# Editing an antibody Fv against a phage tail assembly chaperone

The target was the phage tail assembly chaperone protein (TAC) from the Terrabacteria group, or possibly one domain of it.

Target sequence: MGKMGVTLELDRPRTLRYGMNALVKIEELTGKPISKLDLENISMKDLRTIVYGGLFHEDKSLTPEVVGNLIDEYSSMETVAEKLGKAMELAFGGGKSKRPAVKKNKEENGALTDS

Starting heavy chain (HC) and light chain (LC), each numbered sequentially: VH: EVQLVESGAEVKKPGSSVKVSCKASGDTFSNSVISWVRQAPGQGLEWMGGIIPSFGSINYAQKFQGRVTITADESTSTAYMELSSLRSEDTAVYYCARESLWPELLVKTPKNAYVWGQGTTVTVSS VL: QSALTQPASVSGSLGQSVTISCTGSSSDIGDLKFVSWYQQHPGKAPNLMIYDTTRYSGVSNRFSGSKSGNTASLTISGLQAEDEADYYCSSRASKSTWVFGGGTKLTVL

Modelled complex:
Amino acid sequence: MGKMGVTLELDRPRTLRYGMNALVKIEELTGKPISKLDLENISMKDLRTIVYGGLFHEDKSLTPEVVGNLIDEYSSMETVAEKLGKAMELAFGGGKSKRPAVKKNKEENGALTDS
Amino acid sequence: EVQLVESGAEVKKPGSSVKVSCKASGDTFSNSVISWVRQAPGQGLEWMGGIIPSFGSINYAQKFQGRVTITADESTSTAYMELSSLRSEDTAVYYCARESLWPELLVKTPKNAYVWGQGTTVTVSS
Amino acid sequence: QSALTQPASVSGSLGQSVTISCTGSSSDIGDLKFVSWYQQHPGKAPNLMIYDTTRYSGVSNRFSGSKSGNTASLTISGLQAEDEADYYCSSRASKSTWVFGGGTKLTVL
Repeated sequence: MGKMGVTLELDRPRTLRYGMNALVKIEELTGKPISKLDLENISMKDLRTIVYGGLFHEDKSLTPEVVGNLIDEYSSMETVAEKLGKAMELAFGGGKSKRPAVKKNKEENGALTDS
Repeated sequence: EVQLVESGAEVKKPGSSVKVSCKASGDTFSNSVISWVRQAPGQGLEWMGGIIPSFGSINYAQKFQGRVTITADESTSTAYMELSSLRSEDTAVYYCARESLWPELLVKTPKNAYVWGQGTTVTVSS
Repeated sequence: QSALTQPASVSGSLGQSVTISCTGSSSDIGDLKFVSWYQQHPGKAPNLMIYDTTRYSGVSNRFSGSKSGNTASLTISGLQAEDEADYYCSSRASKSTWVFGGGTKLTVL
């Protein structure tokens, strides 16, 4: 379940999942590695491409334009953003752990919190 | 650096309306959640509603449904909160706050992921 | 009604540690979502200290956040006089909605 992605309710339940092939597809279409996407100022075009890339594994007949229409008709951008955040966390969030609060003089080493 | 600047303090009569503005500096307004939170004297923080300007998504707390209107103008990077049918218990400091849409996706949390305005004091007295 | 429950007050002596709890009112959630912690001094806007379990930029390493089950905790070690403030936990029901705890007044003795 955690590795299978997140369900997005569109014309039917579809699975958002971000594996290597999704990342490659996104890079091909946006022209940028995902690490270079400006999440603070992401365009609606790039956002749509990211959603499309996460759905591609399950339905290769989709296009970014069709995905946009499915979002408009069956969902909302707020719902999509919520599901996207969860799907990305499942794909990339597991390497960052916080120590349990078992030690109070624990070093400050975990987080580079801002840049 | 993002800053949120709210409009000045207001004194209002019961039954009237107030409209508070919140202007964002910087270029992250559209891909933000802009929330309105109030705090009555000696009380805790109370969420009133929020807007995602780029999506046009708006939600209101049930307590304020029907009395609050939240809007945004992307061309001026300004959000607005209007509260109607004011009562004395609406006397409070009204804050706007900005959050990045996807803090969970960032490897490093940007400095401006969470920003609060200075607060607008609204006094409702007869 | 707040969906997040905090103690109304806590106190601790200079140099000691204190922990403030934040419990979700519904066990149906299971795991908590992103729980954030805010510090508020009188007359000032709240300041983000912890988002989920990560310290926000510029926040002293004396502040730490943790989460287990339906309870999030803020721990402040090495208490200093300026730590005396109100502390709020919060979470998001959706991207455009927000929930705050009732707040905890920390008194430094």

All structures and binding changes here come from a model's predictions for each variant, not from measurements.

## The HC CDR3 base and the LC CDR2 region

The first mutant put tyrosine in place of HC Arg98 and threonine in place of LC Tyr51. The arginine had formed a salt bridge with target Glu40, while the framework tyrosine only grazed target Lys96. Predicted binding was far weaker, and the starting design remained the parent sequence. The mutant could not be placed reliably on the target. Losing the charge pair is a plausible cause, although neither edit was tested alone.

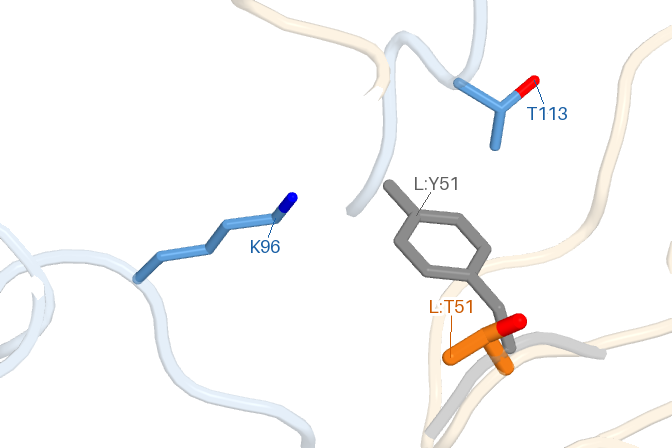
Threonine in place of LC Tyr51, overlaid on the earlier pose near target Lys96 and Thr113, with the old side chain gray, the new one orange and target residues blue. The close-ups each come from a single predicted structure, whose polar contacts are dashed; only those that persist from model to model count as bonds in the text.

Next came serine in place of LC Arg55, which had rested against target Glu108. Predicted affinity hardly changed, and the edit was not kept. The serine found no steady partner, and in the shifted pose HC Glu104 left target Gly85. Apparently the arginine contributed little, despite its acidic neighbor.

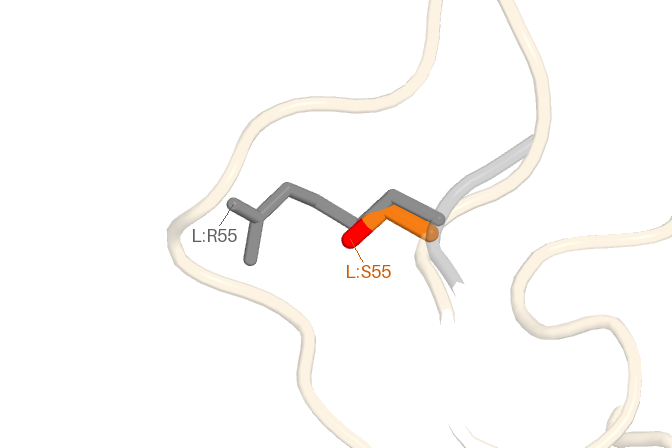
Serine in place of LC Arg55, with the old binder overlaid on the new pose and no target residue close enough to draw.

## HC CDR2 and CDR3

Tyrosine in place of HC Phe55 added a hydroxyl to a ring nestled among target Met44, Leu47, Met77, Glu78 and Ala81. This mutant ranked far lower and was dropped. No dependable pose emerged, but the site is largely nonpolar, and burying a hydroxyl there probably costs both space and hydrogen bonds to water.

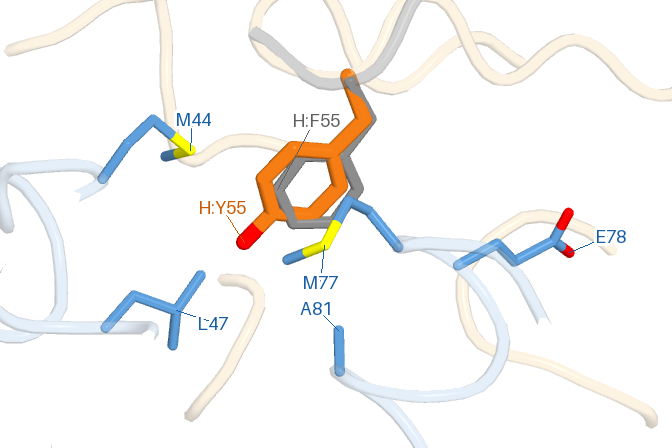
Tyrosine in place of HC Phe55, among target Met44, Leu47, Met77, Glu78 and Ala81.

In CDR3, serine went in place of HC Pro110, which had only brushed target Asp114. The edit was computed to be favorable and entered the parent sequence. The serine made no lasting target contact, but the pose shifted and HC Trp102 reached target Gly85. Proline restricts the backbone, so removing it may have let the loop settle more comfortably.

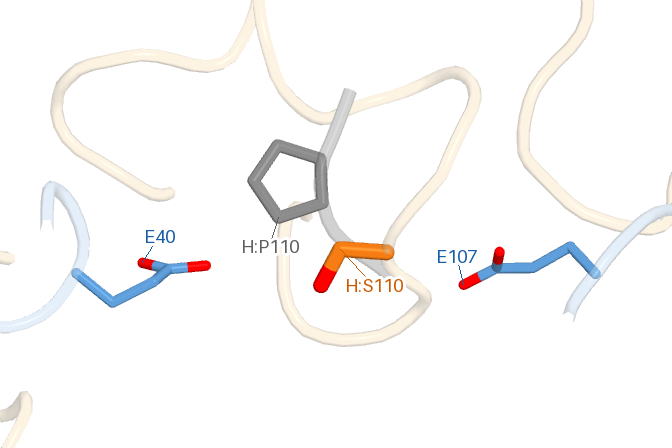
Serine in place of HC Pro110, with target Glu40 and Glu107 and the old binder overlaid on the new pose.

Methionine in place of HC Ser54 was then paired with phenylalanine in place of HC Trp102. The serine had scarcely reached target Met44, whereas the tryptophan lay against target Leu39, Leu47, Ala81, Leu84 and Gly85. Predicted affinity increased greatly, and both edits were carried forward.

HC Met54 now packed against target Met44, and HC Phe102 against target Ile42, Leu47, Ala81 and Leu84. As the pose adjusted, HC Asn31 met target Asn41, and HC Leu105 met target Leu39 and Phe92. The long, flexible methionine plausibly covered nonpolar surface that serine could not, though this mutant alone could not separate the edits.

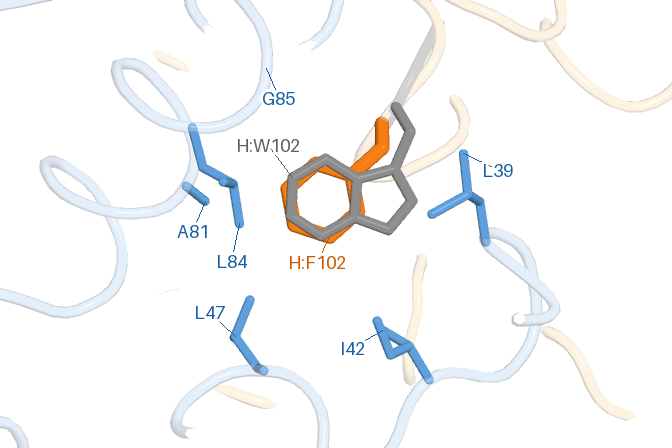
Phenylalanine in place of HC Trp102, with target Leu39, Ile42, Leu47, Ala81, Leu84 and Gly85.

The following mutant put tryptophan back in place of HC Phe102, the ring touching target Ile42, Leu47, Ala81 and Leu84. It ranked about the same, so phenylalanine stayed. Tryptophan occupied much the same site and hydrogen-bonded to the backbone of target Leu39, while HC Ser100 lost its bond to target Glu40. Since either ring served, the preceding gain most likely came from HC Met54.

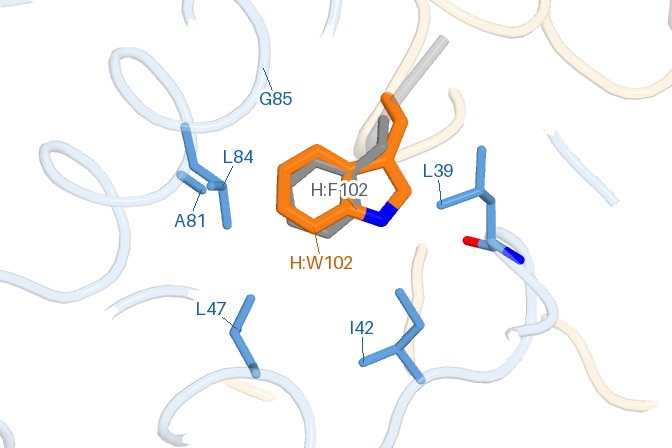
Tryptophan in place of HC Phe102, with target Leu39, Ile42, Leu47, Ala81, Leu84 and Gly85.

Methionine in place of HC Phe102, in that same nonpolar site, came with lysine in place of HC Thr28, a CDR1 residue touching target Glu40. Together they were expected to reduce affinity, and neither was retained. The lysine still touched Glu40 but formed no salt bridge, and HC Ser110 replaced HC Ser100 as a hydrogen-bond partner of that glutamate. The methionine held only target Leu84. This suggests that a broad ring fills the site better than a slender chain, although the lysine may share the blame.

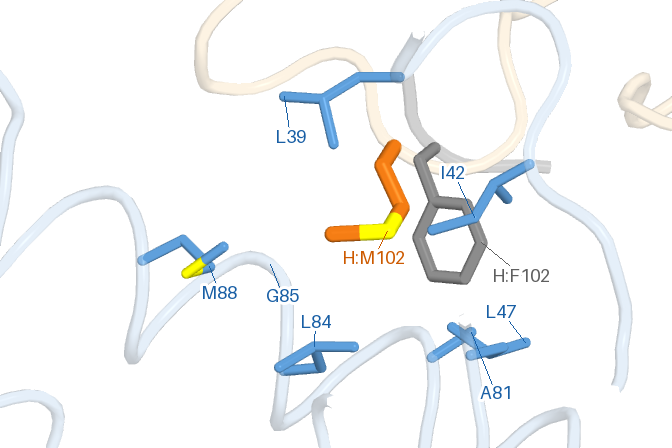
Methionine in place of HC Phe102, with target residues including Ile42, Leu47, Ala81 and Leu84.

Glycine in place of HC Leu101 removed a side chain that made only glancing contact with target Ala81. Predicted affinity decreased sharply, so leucine was kept. There was no trustworthy pose, and so slight a contact does not explain the loss. The leucine may support the shape of CDR3, which glycine would leave more flexible.

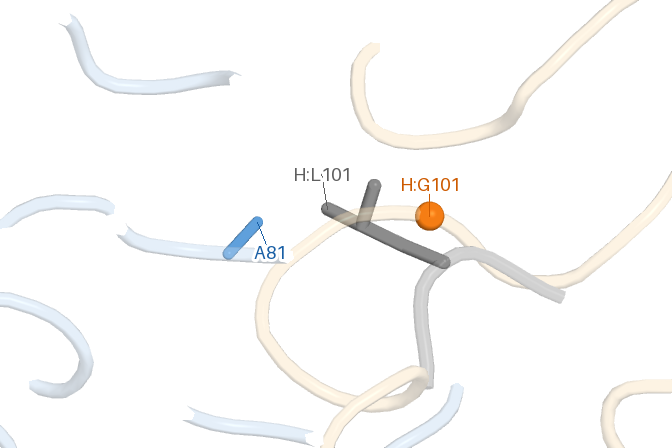
Glycine in place of HC Leu101, overlaid on the earlier pose beside target Ala81.

Tyrosine in place of HC Phe55 was tried again in the updated parent sequence, where the ring still contacted target Met44, Leu47, Met77, Glu78 and Ala81. The edit was computed to be strongly unfavorable and was discarded. Of those partners, tyrosine kept only the methionines, and HC Phe102 lost target Ile42. The same result in two backgrounds suggests that this site accommodates the hydroxyl poorly.

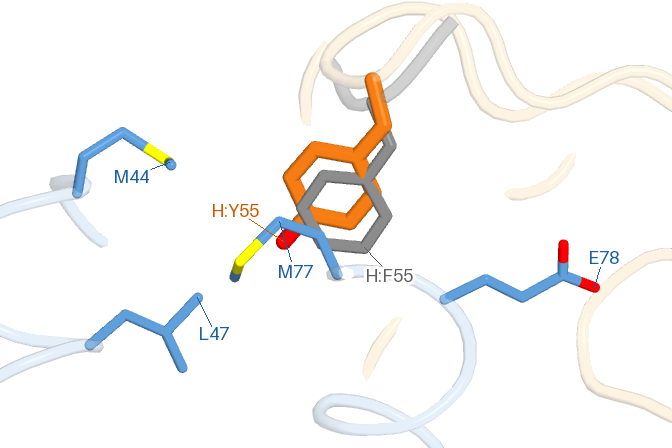
Tyrosine in place of HC Phe55, with target Met44, Leu47, Met77 and Glu78 and the old binder overlaid on the new pose.

## LC CDR3 and the target helix around Glu78

One mutant combined arginine in place of LC Lys95 with threonine in place of LC Ser96. Both old residues had hydrogen-bonded to target Glu78, the lysine through its backbone while lying along target Glu78 and Glu82. Predicted binding was essentially unchanged, and the parent sequence stood.

The replacements preserved those contacts. Arginine added a hydrogen bond to the backbone of target Ala81 and threonine packed against Glu78, but HC Ile52 lost Glu78 and HC Leu105 lost target Phe92. These conservative edits seem to have traded small gains for small losses.

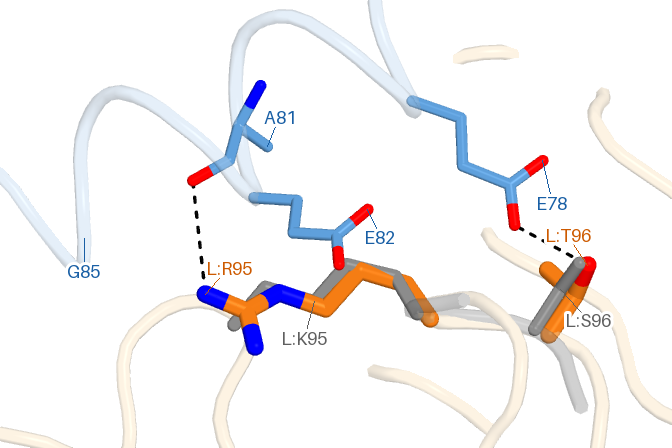
Arginine in place of LC Lys95 and threonine in place of LC Ser96, with target Glu78, Ala81, Glu82 and Gly85.

Tyrosine in place of LC Lys95 exchanged the positive side chain beside target Glu78 and Glu82 for a neutral ring. The mutant ranked higher and became the parent sequence. The tyrosine lay across target Glu78, Ala81 and Glu82, with its backbone hydrogen-bonded to Glu82. In the shifted pose, HC Ser57 and Asn59 gained hydrogen bonds to Glu78, while LC Ser94 lost its own. Covering this helix may matter more than matching its charge, though the rearranged bonds could also have helped.

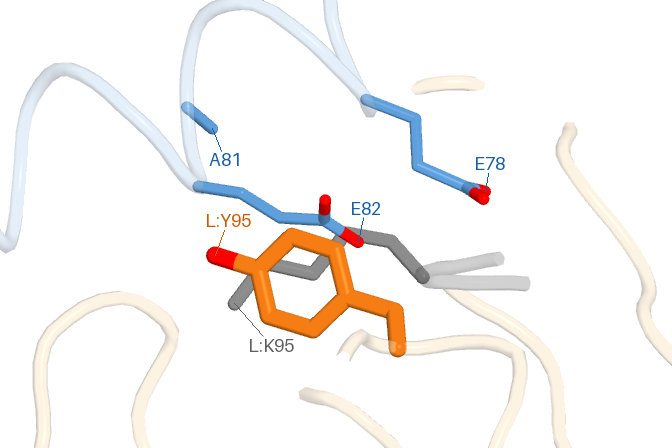
Tyrosine in place of LC Lys95, beside target Glu78, Ala81 and Glu82.

## HC CDR1 and the middle of HC CDR3

Phenylalanine in place of HC Ser32 was tested with lysine in place of HC Glu104. The serine had no consistent target partner, while the glutamate touched target Gly85 and Glu89 and hydrogen-bonded to the backbone of target Lys86. Predicted binding was weaker, and the pair was set aside.

The new lysine kept only Glu89, and the phenylalanine skimmed target Glu40 and Asn41. The pose moved, and Glu40 lost both its salt bridge to HC Arg98 and its hydrogen bond to HC Ser100. That disruption is a likely cause, but either edit could have triggered it.

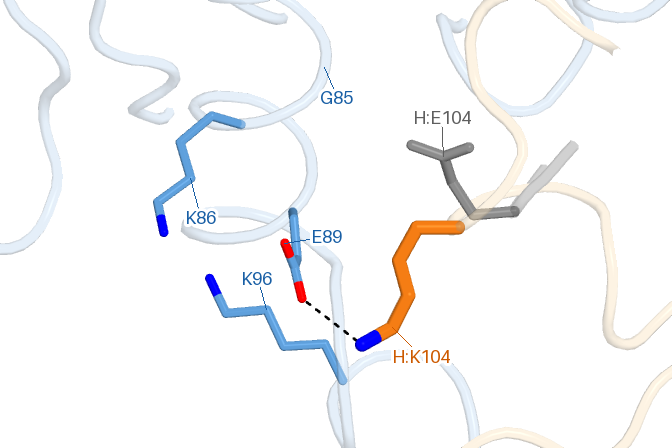
Lysine in place of HC Glu104, with target Gly85, Lys86, Glu89 and Lys96.

Another mutant had phenylalanine in place of HC Asn31 and proline in place of HC Leu105. The asparagine had contacted target Glu40 and Asn41 and hydrogen-bonded to the backbone of target Ile42. The leucine had leaned on target Leu39, Met88 and Glu89. These edits were expected to reduce affinity greatly and were not adopted. With no reliable pose, the cause is uncertain: phenylalanine cannot supply asparagine's side-chain hydrogen bonds, and proline could both shrink the nonpolar contact and distort the loop.

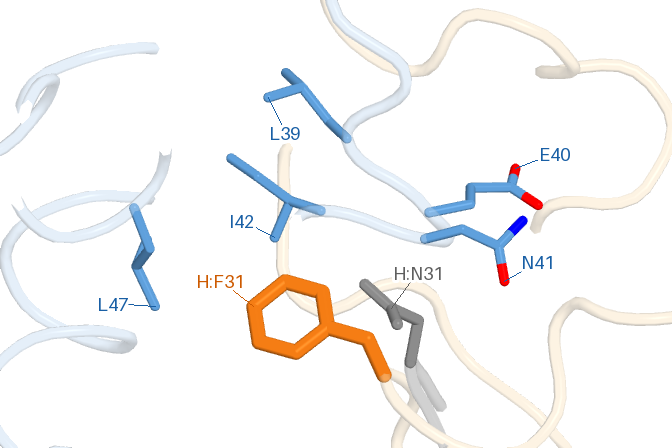
Phenylalanine in place of HC Asn31, with target Leu39, Glu40, Asn41, Ile42 and Leu47.

## LC CDR1 and CDR3

Tyrosine in place of LC Phe34 accompanied arginine in place of LC Tyr95. The old phenylalanine had lightly touched target Lys86, and the old tyrosine had covered target Glu78, Ala81 and Glu82. Predicted affinity decreased, leaving the parent sequence as it was.

LC Tyr34 packed against target Lys86 and Glu89 and hydrogen-bonded to the latter. LC Arg95 retained the old ring's neighbors, and LC CDR3 regained hydrogen bonds to Glu78. However, HC Ser57 and Asn59 lost theirs, and HC Met54 left target Ser43. The new LC contacts may have come at the expense of the HC fit, though neither edit was isolated.

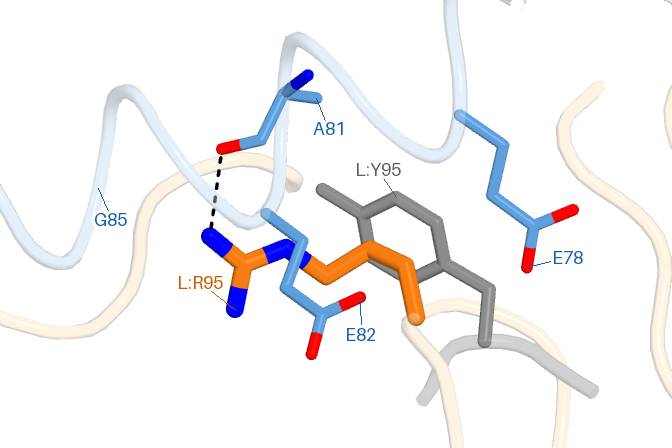
Arginine in place of LC Tyr95, with target Glu78, Ala81, Glu82 and Gly85 and the old binder overlaid on the new pose.

Arginine in place of LC Lys33 altered a residue that had paired with target Glu82 in the starting design but by now had no stable target contact. The edit was computed to be roughly neutral and was not kept. Arginine also stayed unengaged, which probably explains the result, although a shift in pose brought LC Phe34 against target Lys86.

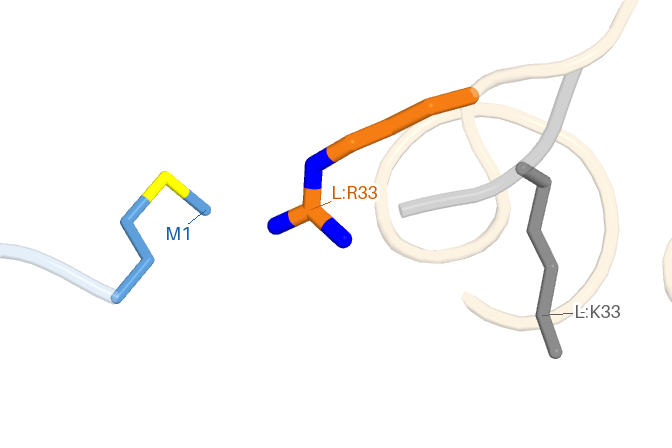
Arginine in place of LC Lys33, with target Met1 and the old binder overlaid on the new pose.

## The whole interface

The best design carried HC Met54, Phe102 and Ser110 together with LC Tyr95. It ranked far higher than the start, and its interface was predicted with confidence.

Best design: VH: EVQLVESGAEVKKPGSSVKVSCKASGDTFSNSVISWVRQAPGQGLEWMGGIIPMFGSINYAQKFQGRVTITADESTSTAYMELSSLRSEDTAVYYCARESLFPELLVKTSKNAYVWGQGTTVTVSS VL: QSALTQPASVSGSLGQSVTISCTGSSSDIGDLKFVSWYQQHPGKAPNLMIYDTTRYSGVSNRFSGSKSGNTASLTISGLQAEDEADYYCSSRASYSTWVFGGGTKLTVL

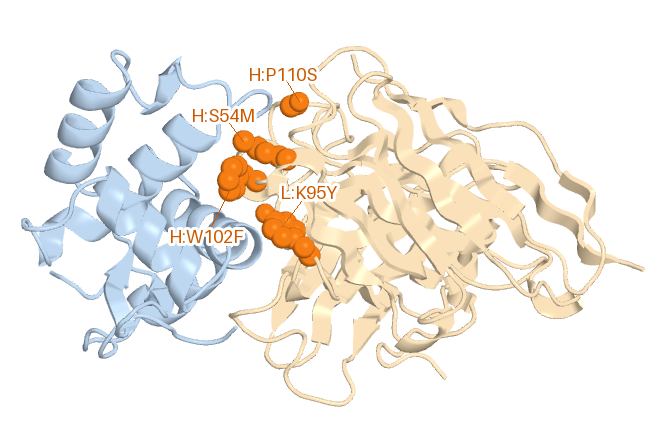
The whole final complex, with the target pale blue, the binder pale orange and side chains that differ from the start as orange spheres.

The predictions favor a binder that covers the target's nonpolar surface around Met44, Leu47, Met77, Ala81 and Leu84. That means phenylalanine at HC 55, a long nonpolar side chain such as methionine at HC 54, and either phenylalanine or tryptophan at HC 102. HC Leu105 extends the cover to target Leu39 and Met88, and tyrosine is preferred to lysine at LC 95, along target Glu78 and Glu82.

Around this core, the predictions favor polar partners: HC Arg98 and Ser100 for target Glu40, HC Asn31 for the backbone of target Ile42, and HC Ser57 and Asn59 for target Glu78. Support for these comes from modelled contacts and paired edits, so it is less direct. Within HC CDR3, leucine at 101 and serine at 110 are favored despite making little or no target contact.

The clearest things to avoid are tyrosine at HC 55 and glycine at HC 101. The predictions also argue against proline at HC 110 and, more tentatively, against losing the ring at HC 102 or disturbing the polar contacts with the target's Glu40 loop.